# A nanobody against a carboxypeptidase regulatory-like domain

A histidine sits in the middle of this site, on a β-strand surrounded by mostly small or aliphatic side chains, with acidic residues and prolines in the bordering loops. The surface belongs to a carboxypeptidase regulatory-like domain-containing protein, and the binder is a nanobody. All structures and binding effects described here are computed, and none has been measured.

Target sequence: MSEAAGDRMLHQGQVLRDDGAPVPGALVAVVSGTAPTPEVGIRCDSEGRFRIALPPGRFRLTAHAPDGALGSTEIEAVGATAAAPVEIRIVLERSP

Starting nanobody: DVQLQESGGGLVQAGGSLRLSCAASGSINLADVSGWWRQAPGKEREFVARIFLGSITFLADSVKGRFTISIDSAENTLALQMNRLKPEDTAVYYCFAFIERYYWGQGTQVTVSS

Computed backbone of the complex, before any changes:
């Protein structure tokens, strides 16, 4: 069955351009990490916000803007302890 | 050190096809996030296609229905199948991988004659 499903914590995040503007409709996915995660993309809302449930571990998240711009961040997800989850920010790279 | 090497470019008549390939050296897994941008003379680079998680693809509107992006995870190679080529597709095509930032190949020229 699902490993670590009972240990998952909901994390909130936002996809932003390098000038701070939100990216509506961005797609976010976990591309690597220390524990299994679903291989699906998460669509951001009109303010570039998303939510993702993660088990404890270290994960790389990648954001994909509709115009082709990409960004990534590495986060450490923690368990349901006293510490509140840190809000995830993914800033897109300036277009080449 | 990450190195990306494109191949398969060349001269083709309009309506024809070409298949571009990109091989990666080093520790880059192209199945994670990779793709293609292109640059025509005097123009800015434009997005062509990307693939991630080995199967999720996005293509620019100008190439949808004509181009297909795919990856051979066992060989760690990326391909761009380009069909029904138009003179407007003439450009240098650059393979990229994205980890914490873009990593680029040196480009391969595609020239489509009328």
């Amino acid at each position: 069955m699902s490993e670590a499903a009972g240990d998952r914590m909901l994390h909130q995040g936002q996809v932003l351009r390098d000038d701070g503007a939100p990216v509506p409709g961005a797609l976010v996915a976990v591309v690597s990490g220390t524990a299994p995660t679903p291989e699906v993309g998460i669509r951001c809302d009109s303010e570039g916000r998303f939510r993702i449930a993660l088990p404890p571990g270290r994960f790389r998240l990648t954001a994909h803007a509709p115009d082709g711009a990409l960004g990534s961040t590495e986060i450490e997800a923690v368990g349901a302890t006293a510490a509140a989850p840190v809000e995830i920010r993914i800033v897109l790279e300036r277009s080449p | 050190d990450v190195q990306l090497q494109e191949s398969g470019g060349g001269l083709v008549q309009a309506g024809g096809s070409l298949r571009l390939s990109c091989a990666a050296s080093g520790s880059i897994n192209l199945a994670d996030v990779s793709g293609w941008w292109r640059q025509a003379p005097g123009k800015e680079r434009e997005f062509v296609a990307r693939i991630f998680l080995g199967s999720i693809t996005f293509l620019a509107d100008s190439v949808k229905g004509r181009f297909t992006i795919s990856i051979d995870s066992a060989e760690n190679t990326l391909a761009l199948q380009m069909n029904r080529l138009k003179p407007e597709d003439t450009a240098v095509y650059y393979c990229f991988a994205f980890i914490e930032r873009y990593y680029w190949g040196q480009g391969t020229q595609v020239t489509v004659s009328s």

Numbering runs sequentially along each chain and follows no antibody scheme. The histidine is the target's H64, and in the starting model the binder's V33, R50, F52 and F58 gather around it. The binder's CDR3 covers the target's L70 and reaches toward E93 and P96. Each trial makes a mutation in the reference, meaning the best design so far, and is compared with it.

## CDR3 and the flanks of H64

Trial 1 is Y102V, and predicted binding is much weaker. In the reference, this CDR3 tyrosine lies across the target's L70, E93 and P96. With valine, the complex can no longer be placed with confidence, so there are no new contacts to interpret. A short, branched side chain presumably cannot span the same surface.

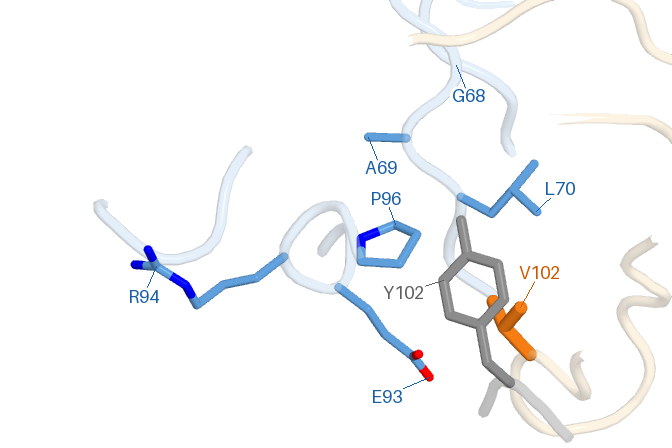
Y102V near the target's L70, E93 and P96, with the old side chain in gray, the new one in orange and target residues in blue. Here and below, any dashes link polar atoms that lie close in one sampled model; the text counts only contacts that most of the models share.

Trial 2, F58M, comes out ahead in the prediction. The CDR2 phenylalanine rests against the target's L27 and H64, whereas methionine only grazes H64, A65 and P66. Lighter contact does not by itself explain a gain, though a flexible chain may fit this edge more easily than a rigid ring. F58M is carried forward into the reference.

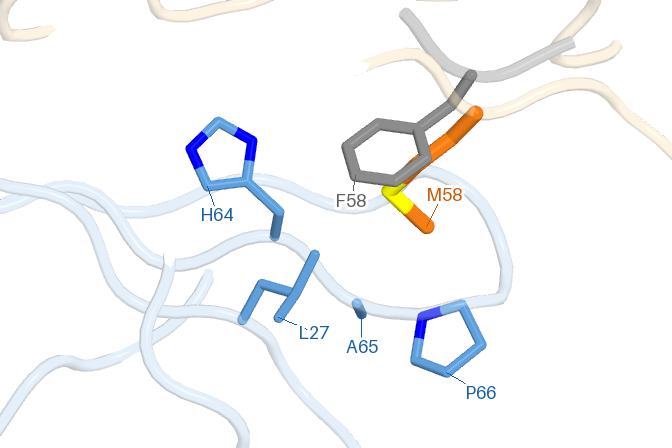
F58M beside the target's L27, H64, A65 and P66.

With E100L in trial 3, predicted binding becomes far weaker. Both side chains at this CDR3 position merely brush the target's R60, S72 and E93, so the contacts do not account for the loss. The glutamate might offer a longer-range attraction to R60, or it might simply suit an exposed spot better than leucine.

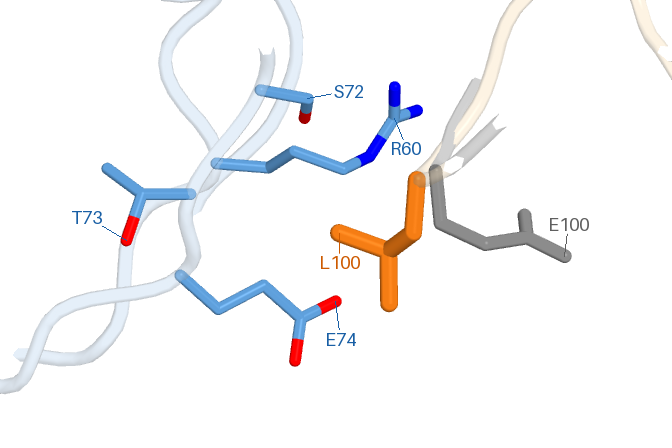
E100L near the target's R60 and S72.

Trial 4 introduces V33A in CDR1 and falls far behind in the prediction. Valine sits against the target's H64 and L70, while alanine scarcely reaches H64. The binder's R50 also loses its hold on the target's G68 and L70, and although F52 picks up the target's T62 and M58 its D67, these do not compensate. The valine's methyl groups probably fill a space at the center of the interface.

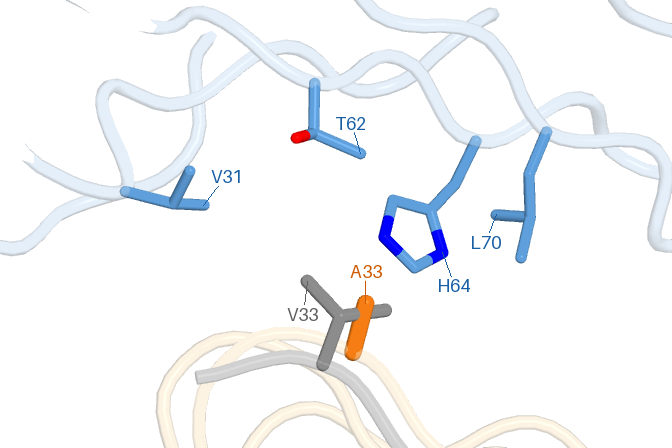
V33A with the target's T62, H64 and L70.

## CDR2 over L27, A29 and H64

In trial 5, F52A gives weaker predicted binding. The phenylalanine covers a patch formed by the target's L27, A29 and H64, and alanine keeps only a faint touch on the histidine. The likely cost is leaving this largely nonpolar patch uncovered.

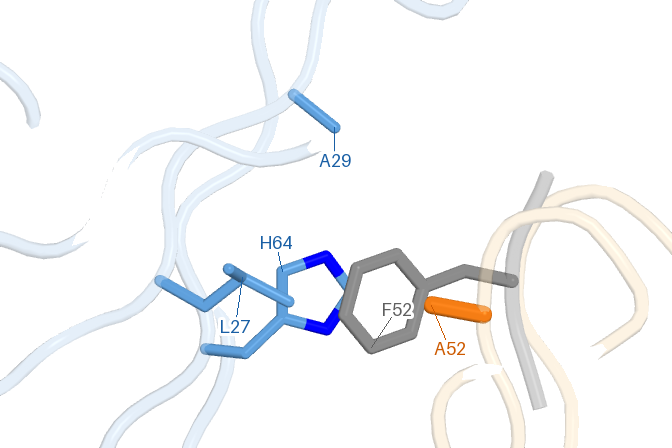
F52A facing the target's L27, A29 and H64.

L53M, in trial 6, comes out behind in the prediction. Leucine presses against the target's A29 and E39, where a strand runs beside a loop. Methionine skims A29, V30, E39 and V40 without settling firmly on any of them. Being hydrophobic is apparently not enough here, and a firmer shape may help.

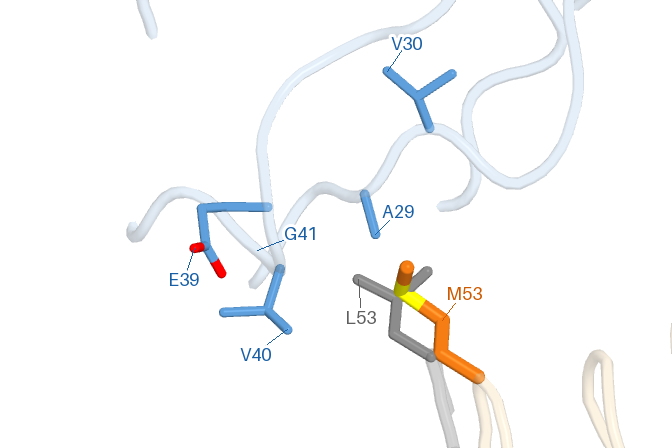
L53M near the target's A29, V30, E39 and V40.

Trial 7 is F52L, and predicted binding is much stronger. Leucine gives up the ring's contact with the target's L27 but keeps A29 and H64. Nearby, the binder's V33 gains the target's T62, while R50 lets go of G68 and L70. My inference is that leucine still covers the patch, as alanine cannot, while letting the loops seat more comfortably than phenylalanine does. The reference now carries F52L/F58M.

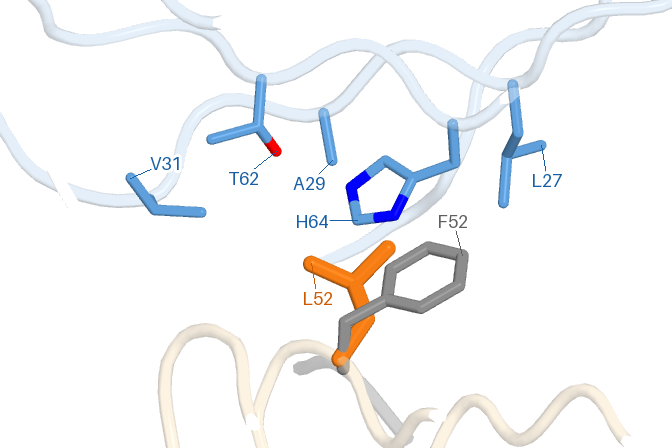
F52L among the target's L27, A29, T62 and H64.

Trial 8 shortens the same side chain with L52V, which lands behind in the prediction. Valine still meets the target's H64 but no longer reaches A29. The binder's R50 recovers its contacts with the target's G68 and L70, so those are evidently no guarantee of a better design. Taken together, the variants at 52 suggest a size optimum: long enough to reach A29, yet less bulky than a phenyl ring.

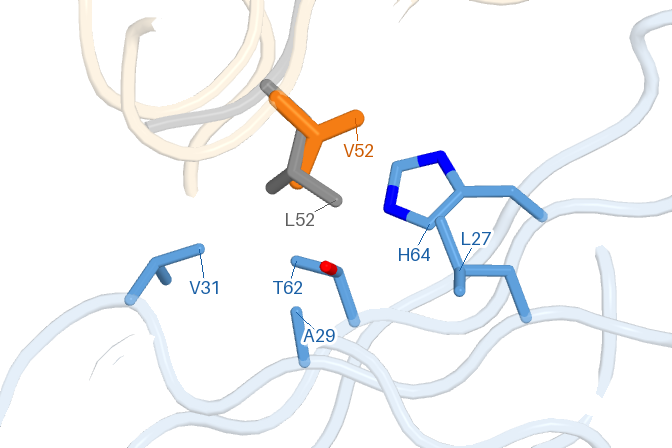
L52V with the target's A29 and H64.

For R50N in trial 9, predicted binding is far weaker. Asparagine, like arginine, lies against the target's H64 and hydrogen-bonds to it. Around it the packing shifts: the binder's V33 leaves H64 for the target's L70, L53 gains A29, and F98 gains T62. Keeping the hydrogen bond is thus insufficient. Arginine's length or charge may matter, perhaps in holding its neighbors around the histidine, but the contacts do not settle this.

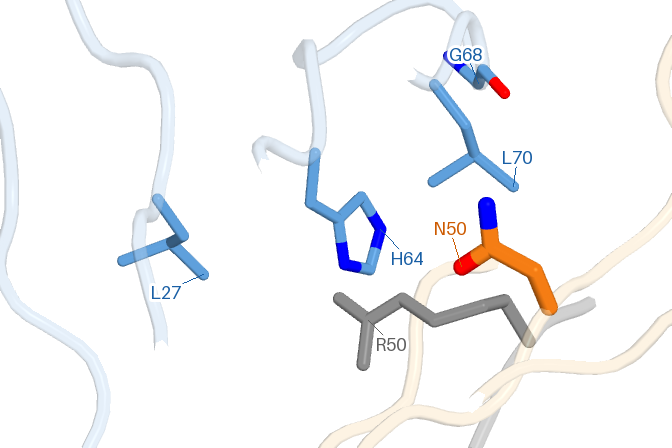
R50N beside the target's H64, G68 and L70.

## The surface from L70 to P96

Trial 10, Y102G, gives weaker predicted binding. Glycine makes no lasting contact with the target, leaving the tyrosine's place on L70, E93 and P96 empty. The binder seems to shift, with W37, F47 and R50 gaining contacts at the target's D67 and G68, while V33, L52 and M58 lose theirs with T62, A29 and P66, respectively. The ring may therefore help set the pose of the whole nanobody.

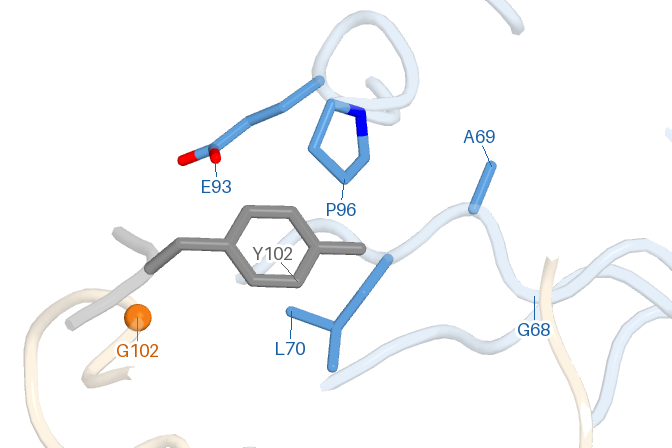
Y102G near the target's L70, E93 and P96.

Y102Q follows in trial 11 and also comes out behind in the prediction. Glutamine hydrogen-bonds to the target's E93 but does not reproduce the tyrosine's packing against L70, E93 and P96. The rest of the interface rearranges just as it does with glycine. A polar link to the glutamate appears to be a poor substitute for a broad, flat side chain.

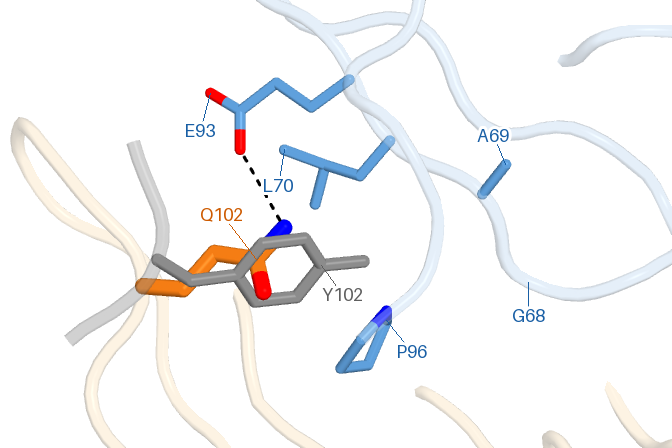
Y102Q facing the target's L70, E93 and P96.

## The V31 side and the strand through S72

In trial 12, D32F makes predicted binding much weaker. The CDR1 aspartate leans on the target's V31, and phenylalanine, though a natural partner for valine on paper, hardly touches it. The binder's V33 loses the target's T62, while R50 gains a hydrogen bond to the backbone of A65. The ring may lack room to turn toward the target, or the aspartate may help shape CDR1.

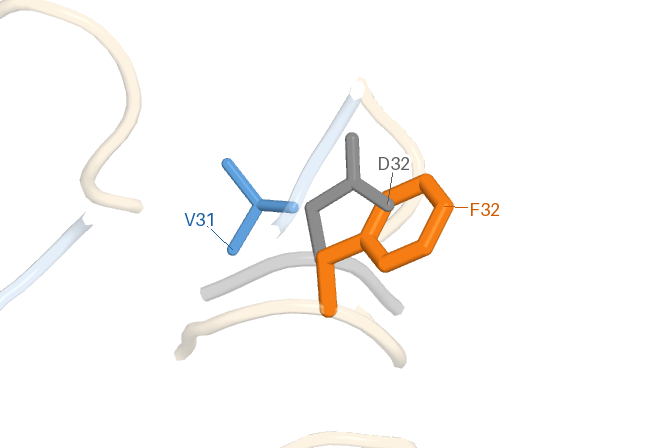
D32F next to the target's V31.

Trial 13, F98Q, ends up far behind in the prediction. This CDR3 phenylalanine lies along the target's L70, G71 and S72 and also reaches E93. With glutamine, the model finds no reliable arrangement of the complex. Because G71 has no side chain, the strand offers a flat stretch that probably suits a ring much better than a flexible amide.

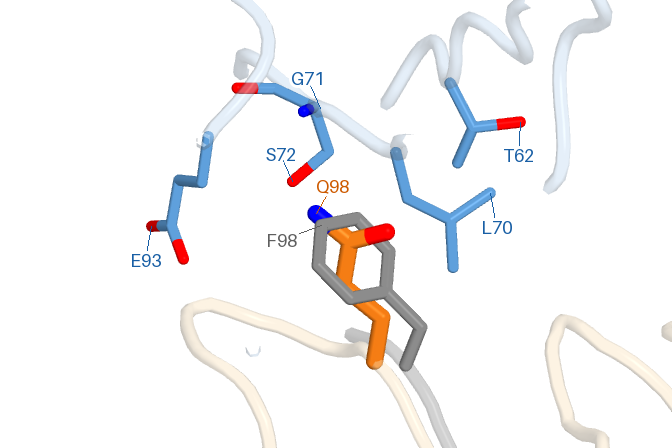
F98Q by the target's L70, G71, S72 and E93.

With L53W in trial 14, predicted binding is essentially unchanged. Leucine contacts the target's V31 and E39 in the current reference. Tryptophan spreads over A29, E39, V40 and G41 and hydrogen-bonds to the backbone of V30. Elsewhere, the binder's F98 takes over the contact with the target's T62 from V33, and Y102 loses P96, so gains and losses may cancel. There is room here for a large ring, but the reference keeps leucine.

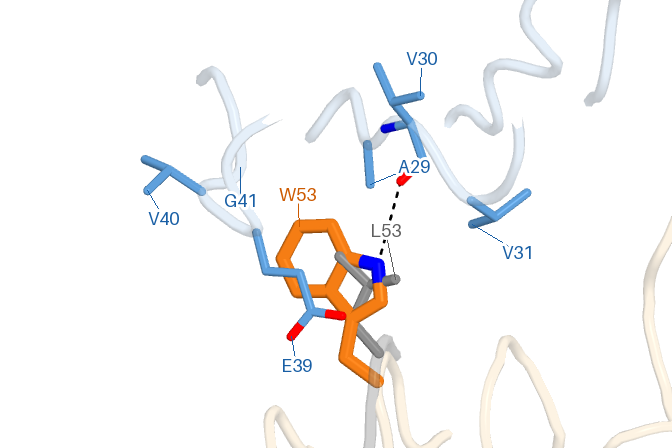
L53W among the target's A29, V30, E39, V40 and G41.

Trial 15 makes F98Y and comes out level in the prediction. Tyrosine preserves the ring's contacts with the target's L70, G71, S72 and E93, and adds hydrogen bonds to E93 and the S72 backbone. Such bonds often do little more than replace those made with water, which could explain the lack of gain. The reference retains phenylalanine.

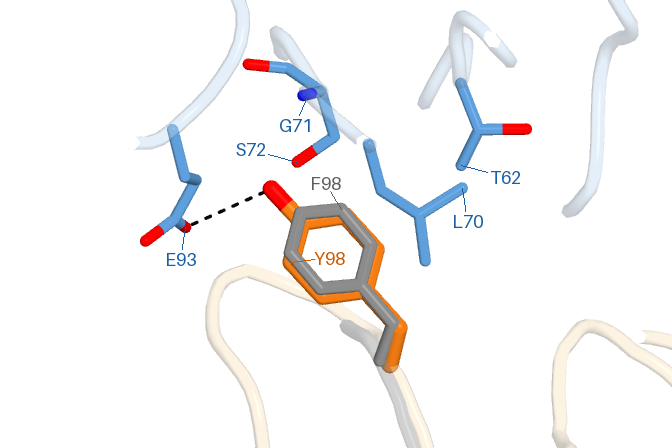
F98Y along the target's L70, G71, S72 and E93.

I99G, in trial 16, leaves predicted binding about the same. The binder's residue 99 hydrogen-bonds to the target's S72 through its own backbone, which glycine does as well as isoleucine. The neighboring F98 also gains the target's T62. The side chain at 99 seems to contribute little, and the mutation is not carried forward.

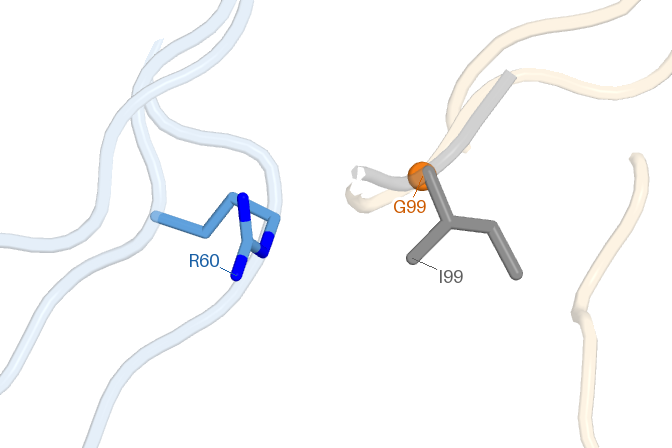
I99G near the target's R60.

Trial 17 is F98L, for which predicted binding is much weaker. Leucine stays on the target's L70, G71 and S72 and adds T62, but it loses E93. CDR3 adjusts around it: the binder's I99 gains a backbone hydrogen bond to the target's R60, and Y102 bonds to the L70 backbone while leaving P96. Since tyrosine is tolerated and neither leucine nor glutamine is, position 98 appears to need the shape and reach of an aromatic ring.

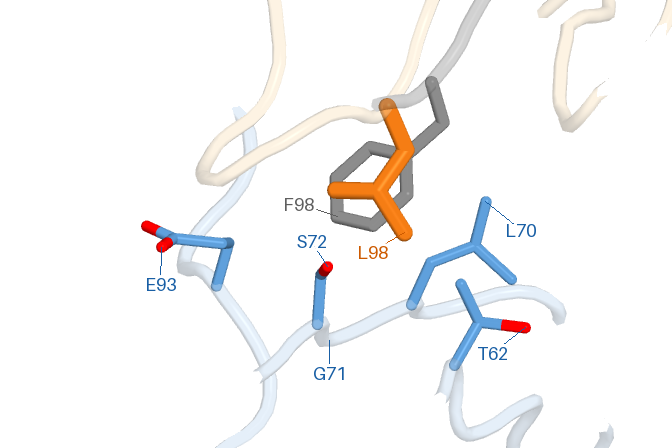
F98L with the target's T62, L70, G71, S72 and E93.

## CDR3 beside E93

In trial 18, Y102R comes out far behind in the prediction. Arginine keeps contact with the target's L70 and forms a salt bridge and a backbone hydrogen bond with E93, but it lacks the tyrosine's contact with P96. The target's T62 again passes from the binder's V33 to F98. None of the replacements at 102 is seen to cover L70, E93 and P96 together, which probably underlies their losses. The contacts do not explain why arginine and valine fare worse than glycine.

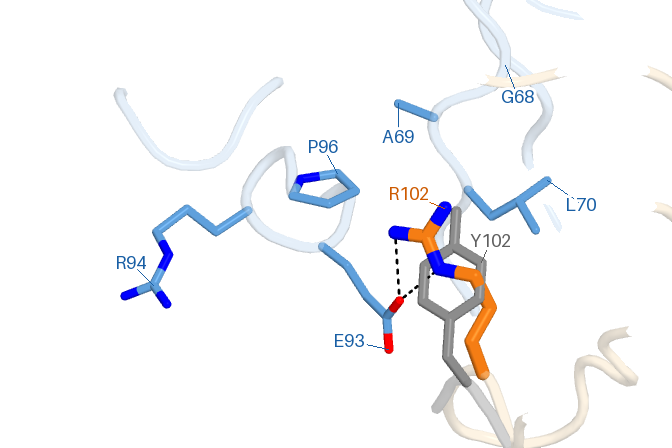
Y102R near the target's L70, E93 and P96.

Trial 19, R101Y, makes no appreciable difference to predicted binding. Both side chains only glance off the target's E93, and the one other change is that the binder's F98 gains the target's T62. The positive charge at 101 thus seems to matter little despite the nearby glutamate. The reference stays as it is.

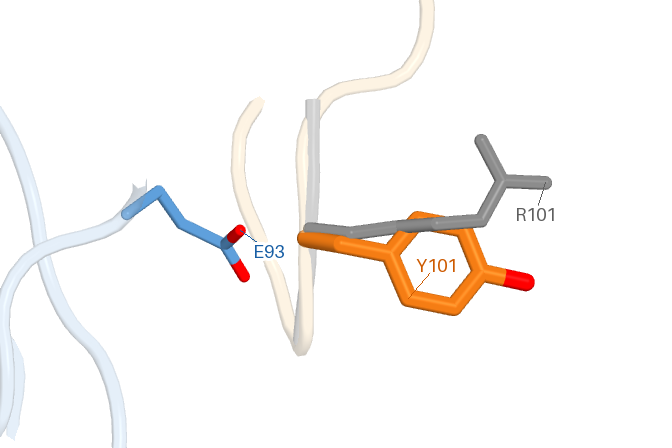
R101Y beside the target's E93.

## The whole interface

The best design overall is F52L/F58M. Its predicted binding is much stronger than that of the starting nanobody, and its interface is modelled with confidence.

Final nanobody: DVQLQESGGGLVQAGGSLRLSCAASGSINLADVSGWWRQAPGKEREFVARILLGSITMLADSVKGRFTISIDSAENTLALQMNRLKPEDTAVYYCFAFIERYYWGQGTQVTVSS

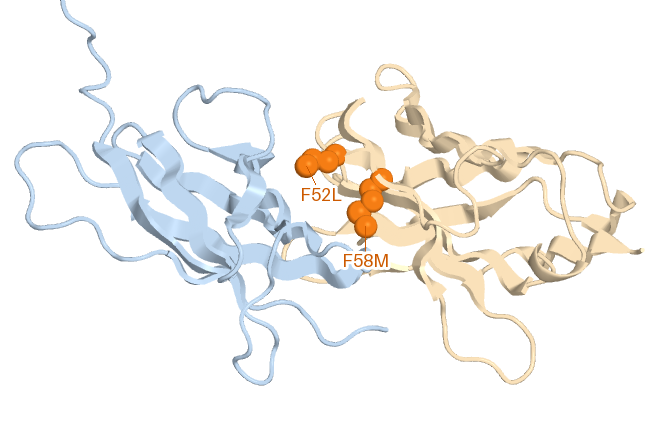
The final complex, with the target in pale blue, the binder in pale orange and the side chains changed by F52L/F58M as orange spheres.

The predictions favor a binder that surrounds the target's H64 with well-fitted, mostly aliphatic side chains. That means valine at the binder's position 33, against T62 and H64, and leucine at 52, reaching A29. Arginine is preferred at 50, where it hydrogen-bonds to the histidine. Methionine does better than phenylalanine at 58, and in the final model it lies against the target's P66 and D67. At the binder's position 53, leucine and tryptophan serve about equally, and both better than methionine.

Over the target's L70, G71 and E93, the predictions favor aromatic rings: phenylalanine or tyrosine at the binder's 98, and tyrosine at 102, which extends to the target's P96. The binder's F96 also covers L70, and its framework residues W37, R45 and W104 meet P96, though these positions are untested. The binder's positions 99 and 101 tolerate the substitutions tried, with 99 holding the target's S72 through its backbone.

The changes to avoid, by these predictions, are shrinking the binder's V33, R50 or L52, replacing its D32 or E100 with the hydrophobic residues tried, and giving up the ring at 98 or 102, even for a hydrogen bond or salt bridge to the target's E93. On this surface, the computed preference is for side chains of the right size and shape, and extra polar bonds alone bring no predicted gain.